# Shaping a minibinder against XapR

The target is the bacterial DNA-binding transcriptional activator XapR.

Target sequence: MERVHRIDLKLLRYFLAVAEELHFGRAAARLNMSQPPLSIHVKELENQLGTPLFVRHSRSVALTHAGKILMEESRRLLFSANQAFAARGTDRTR

Starting binder sequence: SLSPSEKEEIKRRVAIVLLAFRFVLVKESGSPEEAARQLRKARAFMKKNNISEEIFEKLKKEHA

This is the structural model for those sequences.
Amino acid sequence: MERVHRIDLKLLRYFLAVAEELHFGRAAARLNMSQPPLSIHVKELENQLGTPLFVRHSRSVALTHAGKILMEESRRLLFSANQAFAARGTDRTR
Amino acid sequence: SLSPSEKEEIKRRVAIVLLAFRFVLVKESGSPEEAARQLRKARAFMKKNNISEEIFEKLKKEHA
Repeated sequence: MERVHRIDLKLLRYFLAVAEELHFGRAAARLNMSQPPLSIHVKELENQLGTPLFVRHSRSVALTHAGKILMEESRRLLFSANQAFAARGTDRTR
Repeated sequence: SLSPSEKEEIKRRVAIVLLAFRFVLVKESGSPEEAARQLRKARAFMKKNNISEEIFEKLKKEHA
């Protein structure tokens, strides 16, 4: 059984940006970062899942079945993250 | 296209990763009361997704 290592919420936020934009370049721009590190973090999440989250054709990006499931649940989880961080006063992210 | 058994295996893998992320929320909670709330949510998620207690406790230790 594969172990889940080096998990933090940034992996999920990066995935969600790509899932919502369906375009790595636009997602990177939204996150104020360049595309290569974004692609690396998304690949890391796919490796931990053992399955691709995106299908890439020519100039299009679509979610896989795993990607659709993760998108739905990641939105719920990140909403809960805002509640969990509220007492700290430093939990704002873009 | 994926078979029903392949879809179910993918769903299981996603659920395990999501449970690991929920333990990040427990660890990063701003108060003991909020950590307890997040832990209850993680347990409910485990039960909804039929994740075993053994896997739950393993992930809890890994993110302690």

All structures and outcomes here are computed predictions, plausible but untested by experiment.

## The end of helix 1 and its surroundings

The first variant, I10T/L25A/G30Q/E62K, ranks far worse than the starting binder. Originally, binder L25 in helix 1 nestles among target L9, L77, S80 and A81, binder I10 meets target A66, and binder G30 shares a backbone hydrogen bond with target A84. The variant cannot be placed reliably. Lost nonpolar surface is a plausible cause, as is replacing a flexible loop glycine.

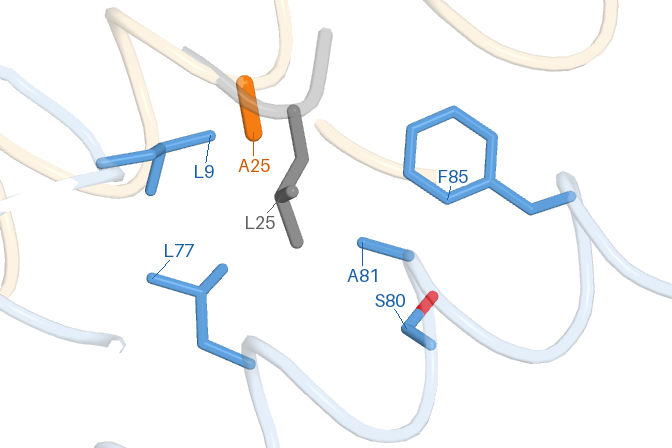
L25A beside target L9, L77, S80 and A81, with the old side chain gray, the new one orange and target residues blue. In every panel, a dashed line is a polar contact in that particular model; only those that persist from model to model count as bonds in the text.

K27I/S29D/E62L ranks worse than the parent sequence, which is still the starting binder. The binder shifts, bringing its L62 in helix 3 against target V4, H5 and R6, and its D29 against target F85. These gains may be outweighed by binder Q38 leaving target A84 and binder E9 approaching the similarly negative target E2.

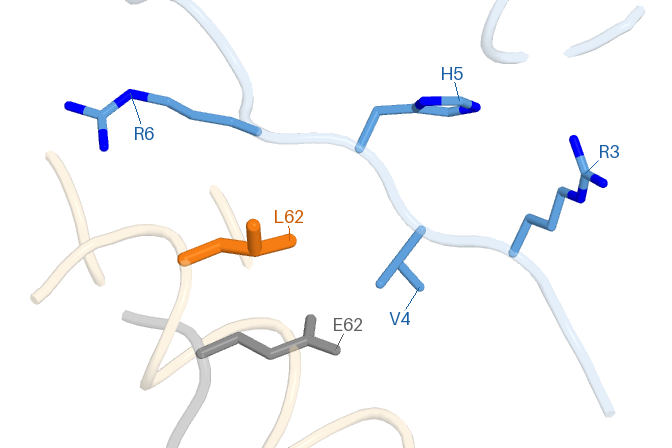
E62L beside target V4, H5 and R6.

R22F/L25Y/E28W is a far poorer predicted binder, with no dependable placement. In the parent sequence, binder R22 only grazes XapR, while binder E28 meets target F85 and R88. Aromatic rings at these positions and in place of the well-packed binder L25 may crowd the end of helix 1.

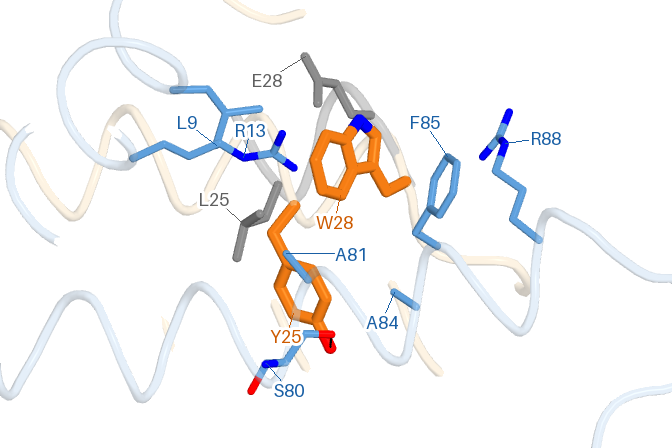
L25Y/E28W beside target L9, A81, F85 and R88.

## Helices 1 and 2 along target E73 to R88

R22Y/Q38F/K48R ranks better and becomes the parent sequence. Binder Y22 rests against target L77. In helix 2, binder F38 covers target S80, A81 and A84, where glutamine met only A84; such small side chains leave room for a flat ring. Binder R48 forms a salt bridge with target E73 that lysine lacked, despite the nearby positive target R76. Any of these could contribute.

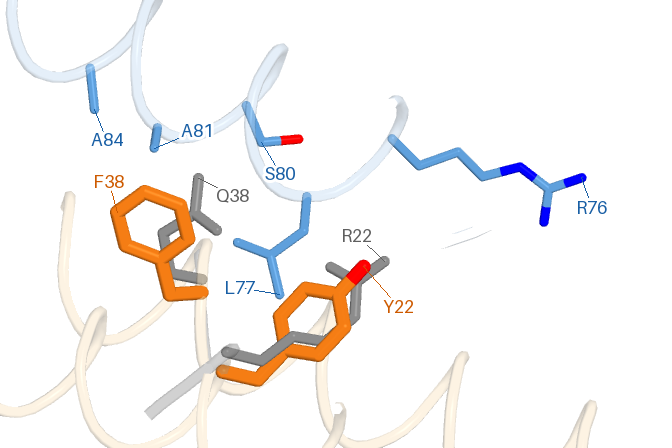
Q38F/R22Y beside target L77, S80, A81 and A84.

L18M/E28Q/P32K/S52T is predicted to bind better, and all its mutations carry forward. Binder M18, midway along helix 1, keeps leucine's contacts with target L70 and E73 and adds target L12 and L77. The other mutated residues have little or no contact, so methionine's flexible reach is the likeliest explanation, though its effect is not isolated.

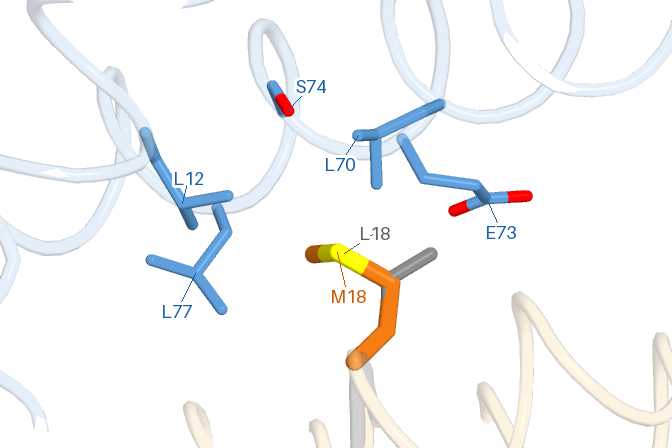
L18M beside target L12, L70, E73 and L77.

With R12K/M18L/E34D/L59I, the binder ranks far worse. Its L18 gives up target L12 and L77, while its shorter D34 retains a salt bridge with target R88 but leaves target A84. Binder positions 12 and 59 have no lasting contact either way, which points tentatively to the lost packing.

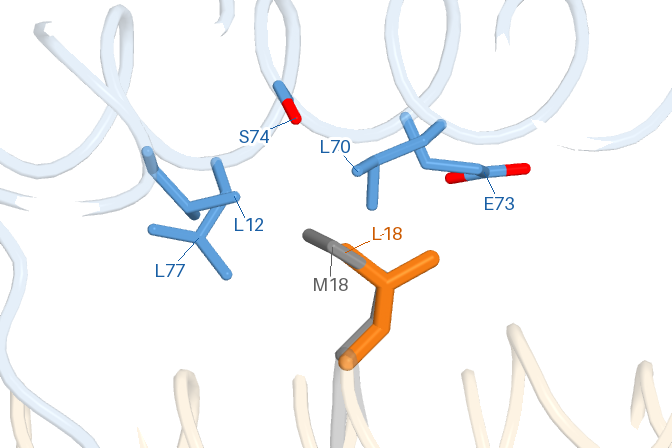
M18L beside target L12, L70, E73 and L77.

M18L/E34D/R48M is a poorer predicted binder. Binder L18 again falls short of target L12 and L77, and the salt bridges from binder positions 34 and 48 to target R88 and E73 disappear. The contacts do not explain why the penalty is milder than in the previous variant.

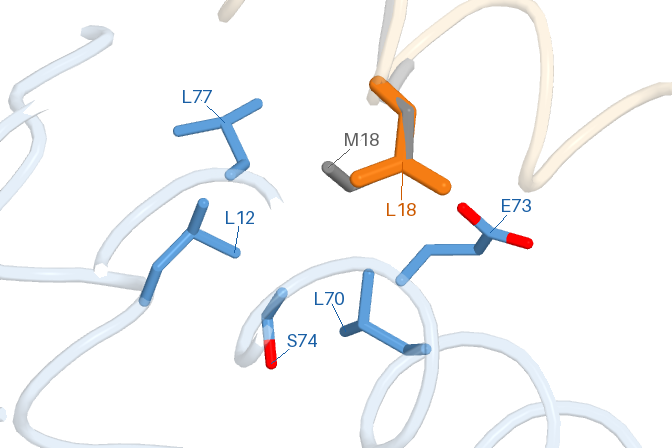
M18L with target L12, L70, S74 and L77.

## The patch around target L9, L77 and A81

K11H/L25E/F38L ranks far worse, and its position on XapR is uncertain. Glutamate at binder position 25 would put a charge against nonpolar target L9, L77 and A81, which is usually costly. The binder also gives up its F38 ring and its K11, which lay against target I69.

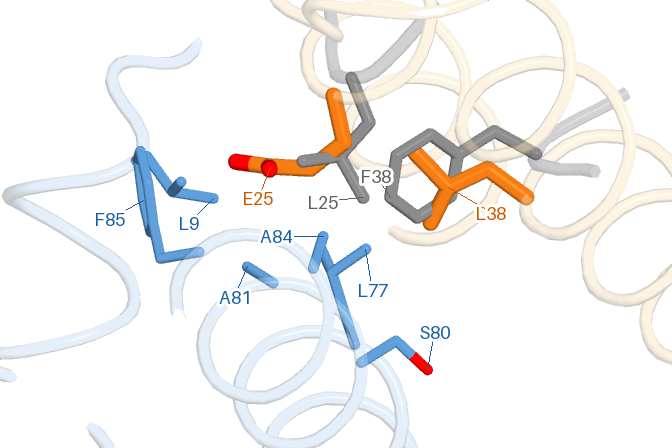
L25E/F38L beside target L9, L77, A81 and A84.

K11E/L25H/S29R is predicted to bind far worse. Binder H25 keeps leucine's neighbors, binder E11 adds a hydrogen bond to target H65, and binder R29 skims target A81, while binder F38 loses target A84. Touching the same residues need not be equally favorable: polar histidine probably suits this greasy patch less well than leucine.

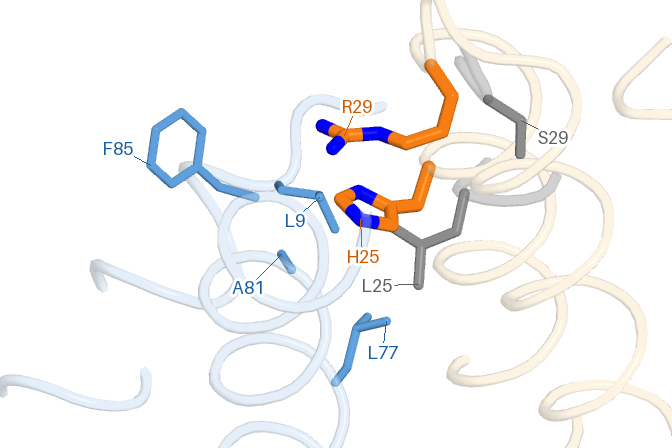
L25H/S29R beside target L9, L77, A81 and F85.

I10V/L25K/Q28K/F38W gives a far poorer predicted binder, with no trustworthy docked structure. Lysine at binder position 25 would bury a charge, as glutamate would. Shortening binder I10 beside target H65 and A66, or enlarging the binder's ring at 38, may add to the cost.

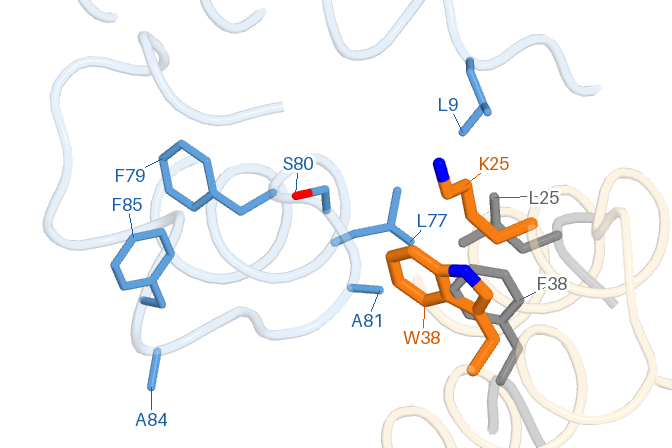
L25K/F38W beside target L9, L77, A81 and A84.

## The helix 1 face near target I7 and L9

R12N/V24L/N49S ranks better and takes over as the parent sequence. Binder V24 only brushed target I7, whereas the longer leucine settles against it; binder positions 12 and 49 make no sustained contact. Closer hydrophobic packing is a reasonable inference. Binder M18 loses target L12 here, so that particular contact appears dispensable.

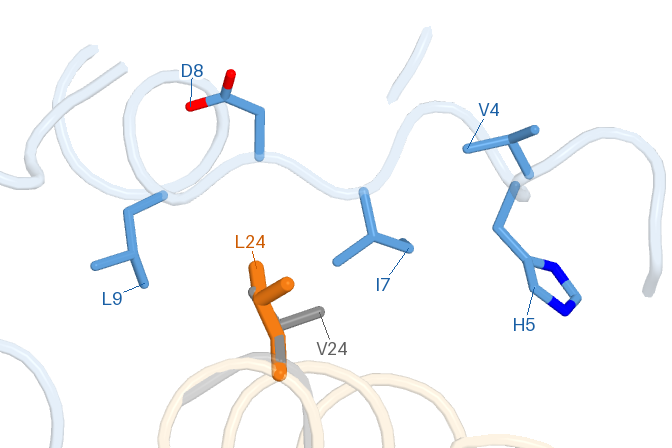
V24L beside target I7, D8 and L9.

K11E/V17A/M18F/L24H ranks far worse. The binder docks differently: its A17 meets target L77 instead of L49, its F18 moves to target I7, L12 and L49, and its H24 sits by target I69 and E73. Changing the pattern of large and small side chains probably spoils the original fit.

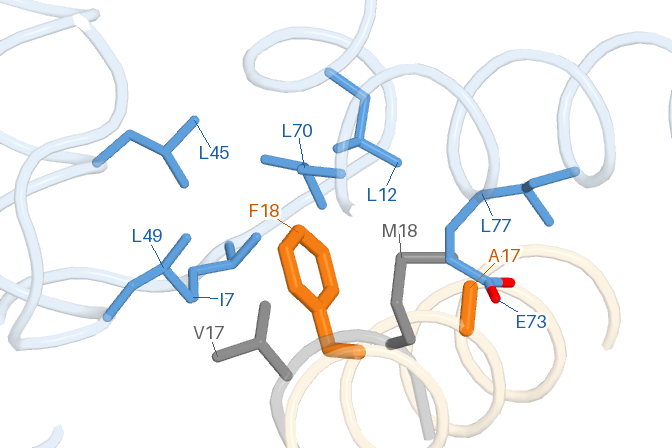
M18F/V17A beside target I7, L12, L49 and L77.

K7L/L25M/G30D/F38S is predicted to bind far worse. Binder L7 retains contact with target H65, but binder M25 loses target A81, and the small binder S38 no longer holds the surface phenylalanine covered. Binder E34 also parts from target A84 and R88, suggesting that this end of the interface loosens.

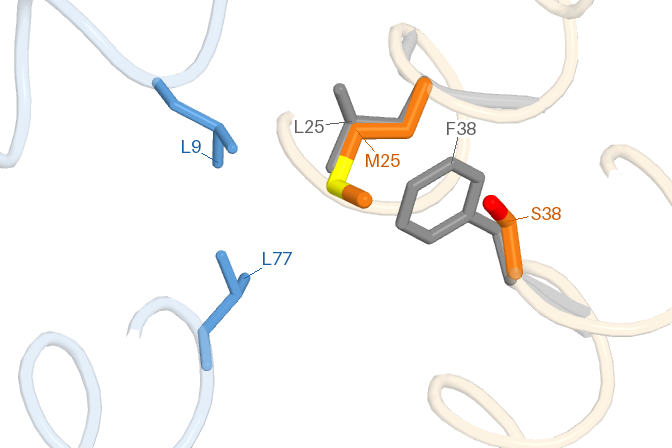
L25M/F38S beside target L9 and L77, with the old binder laid onto the new pose.

For K11E/L24Y/R48S, the ranking is far worse. The binder adopts another arrangement, with its Y24 against target I69 and hydrogen-bonded to target H65. Leucine's contact with target I7 and arginine's salt bridge with target E73 are both gone, and either may have helped orient the binder.

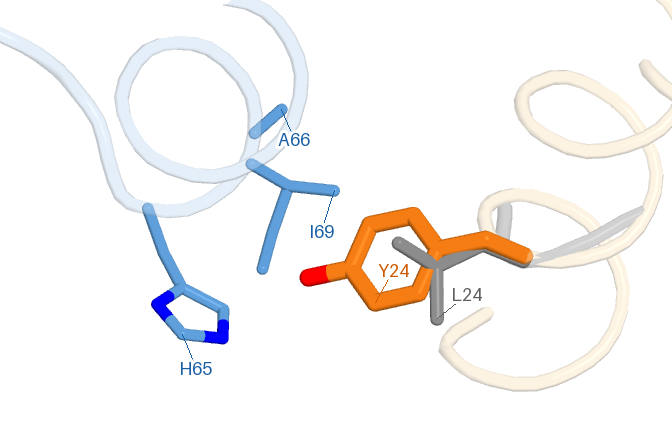
L24Y beside target H65, A66 and I69, with the old binder laid onto the new pose.

## Helix 2 and its charged partners

L24I/E34Y/E62D is a far poorer predicted binder. Binder I24 still meets target I7, and binder position 62 stays unengaged. Binder Y34 lies against target A84 and R88 but cannot replace glutamate's salt bridge. That loss may matter, as may binder F21 leaving target L11, though the contact changes look modest for so large a drop.

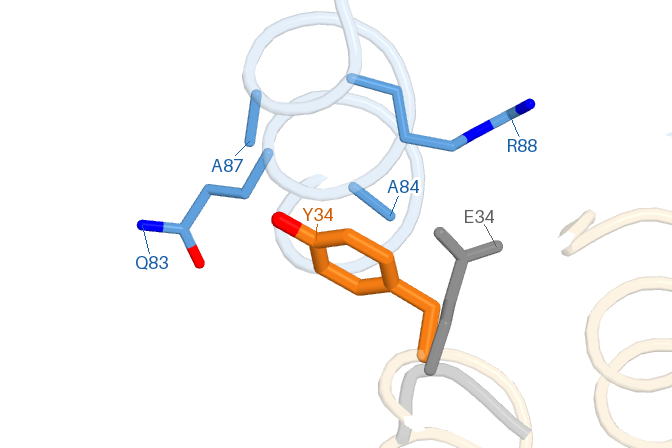
E34Y beside target A84 and R88.

Q28K/F38Q/R48K ranks far worse. Binder K48 preserves the salt bridge with target E73, and binder position 28 remains marginal. Binder Q38, however, hardly reaches target A84, making the missing ring the leading suspect. Helix 1 also loses contacts with target A66 and L11, while gaining one with target L9.

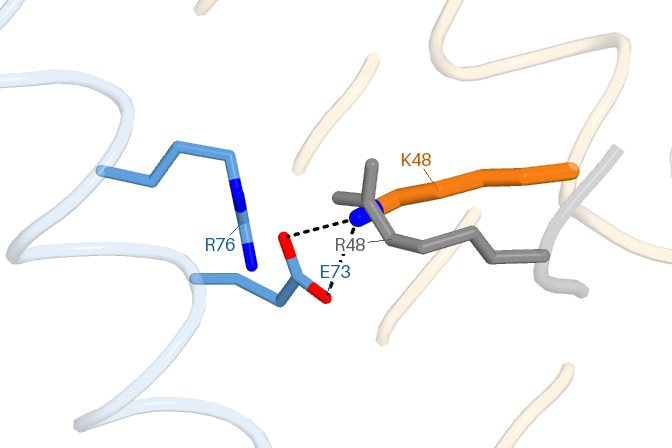
R48K beside target E73 and R76.

M18L/Y22R/R48E/H63F is predicted to bind far worse, and no reliable complex emerges. It removes binder M18 and Y22, which both touched target L77. It also reverses the charge at binder position 48, probably turning attraction to target E73 into repulsion. Binder H63 had no stable contact to lose.

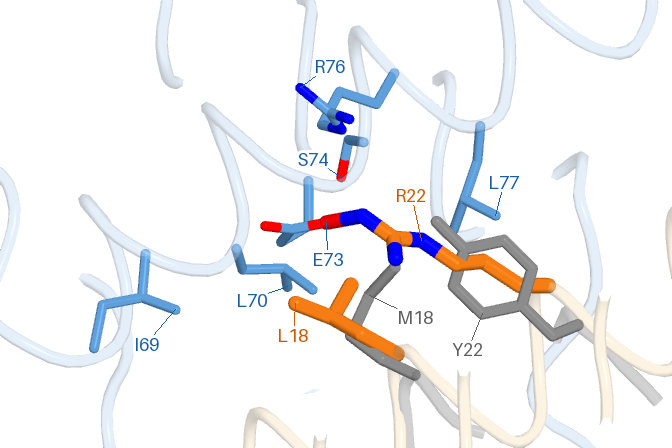
M18L/Y22R beside target L70, E73, R76 and L77.

## What XapR wants from a binder

The best design overall carries R12N/L18M/R22Y/V24L/E28Q/P32K/Q38F/K48R/N49S/S52T and ranks far better than the start, with a confidently predicted interface.

Final binder sequence: SLSPSEKEEIKNRVAIVMLAFYFLLVKQSGSKEEAARFLRKARAFMKRSNITEEIFEKLKKEHA

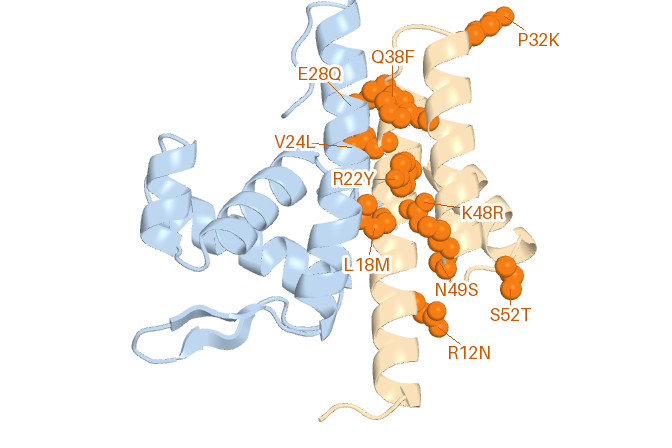
The final complex, with the target pale blue, the binder pale orange and side chains that differ from the start as orange spheres.

The predictions favor a continuous hydrophobic face on helix 1. Binder I10, V14 and V17 cover the region around target L49, A66 and L70, and binder F21 sits among target I7, L9, L11, L12 and L45. Beside them, the preferred binder residues are flexible M18 and aromatic Y22 against target L77, L24 against target I7, and L25 among target L9, L77 and A81.

On helix 2, the predictions favor a phenylalanine at 38 over target S80, A81 and A84, flanked by complementary charges: binder E34 for target R88 and binder R48 for target E73.

They argue against replacing binder L25, since variants with smaller, aromatic or charged residues there, or even methionine, all rank far worse. They also disfavor replacing binder F38, returning binder M18 to leucine, putting polar rings at binder position 24, or breaking either salt bridge. Because every variant combines mutations, each of these preferences is an inference from recurring patterns.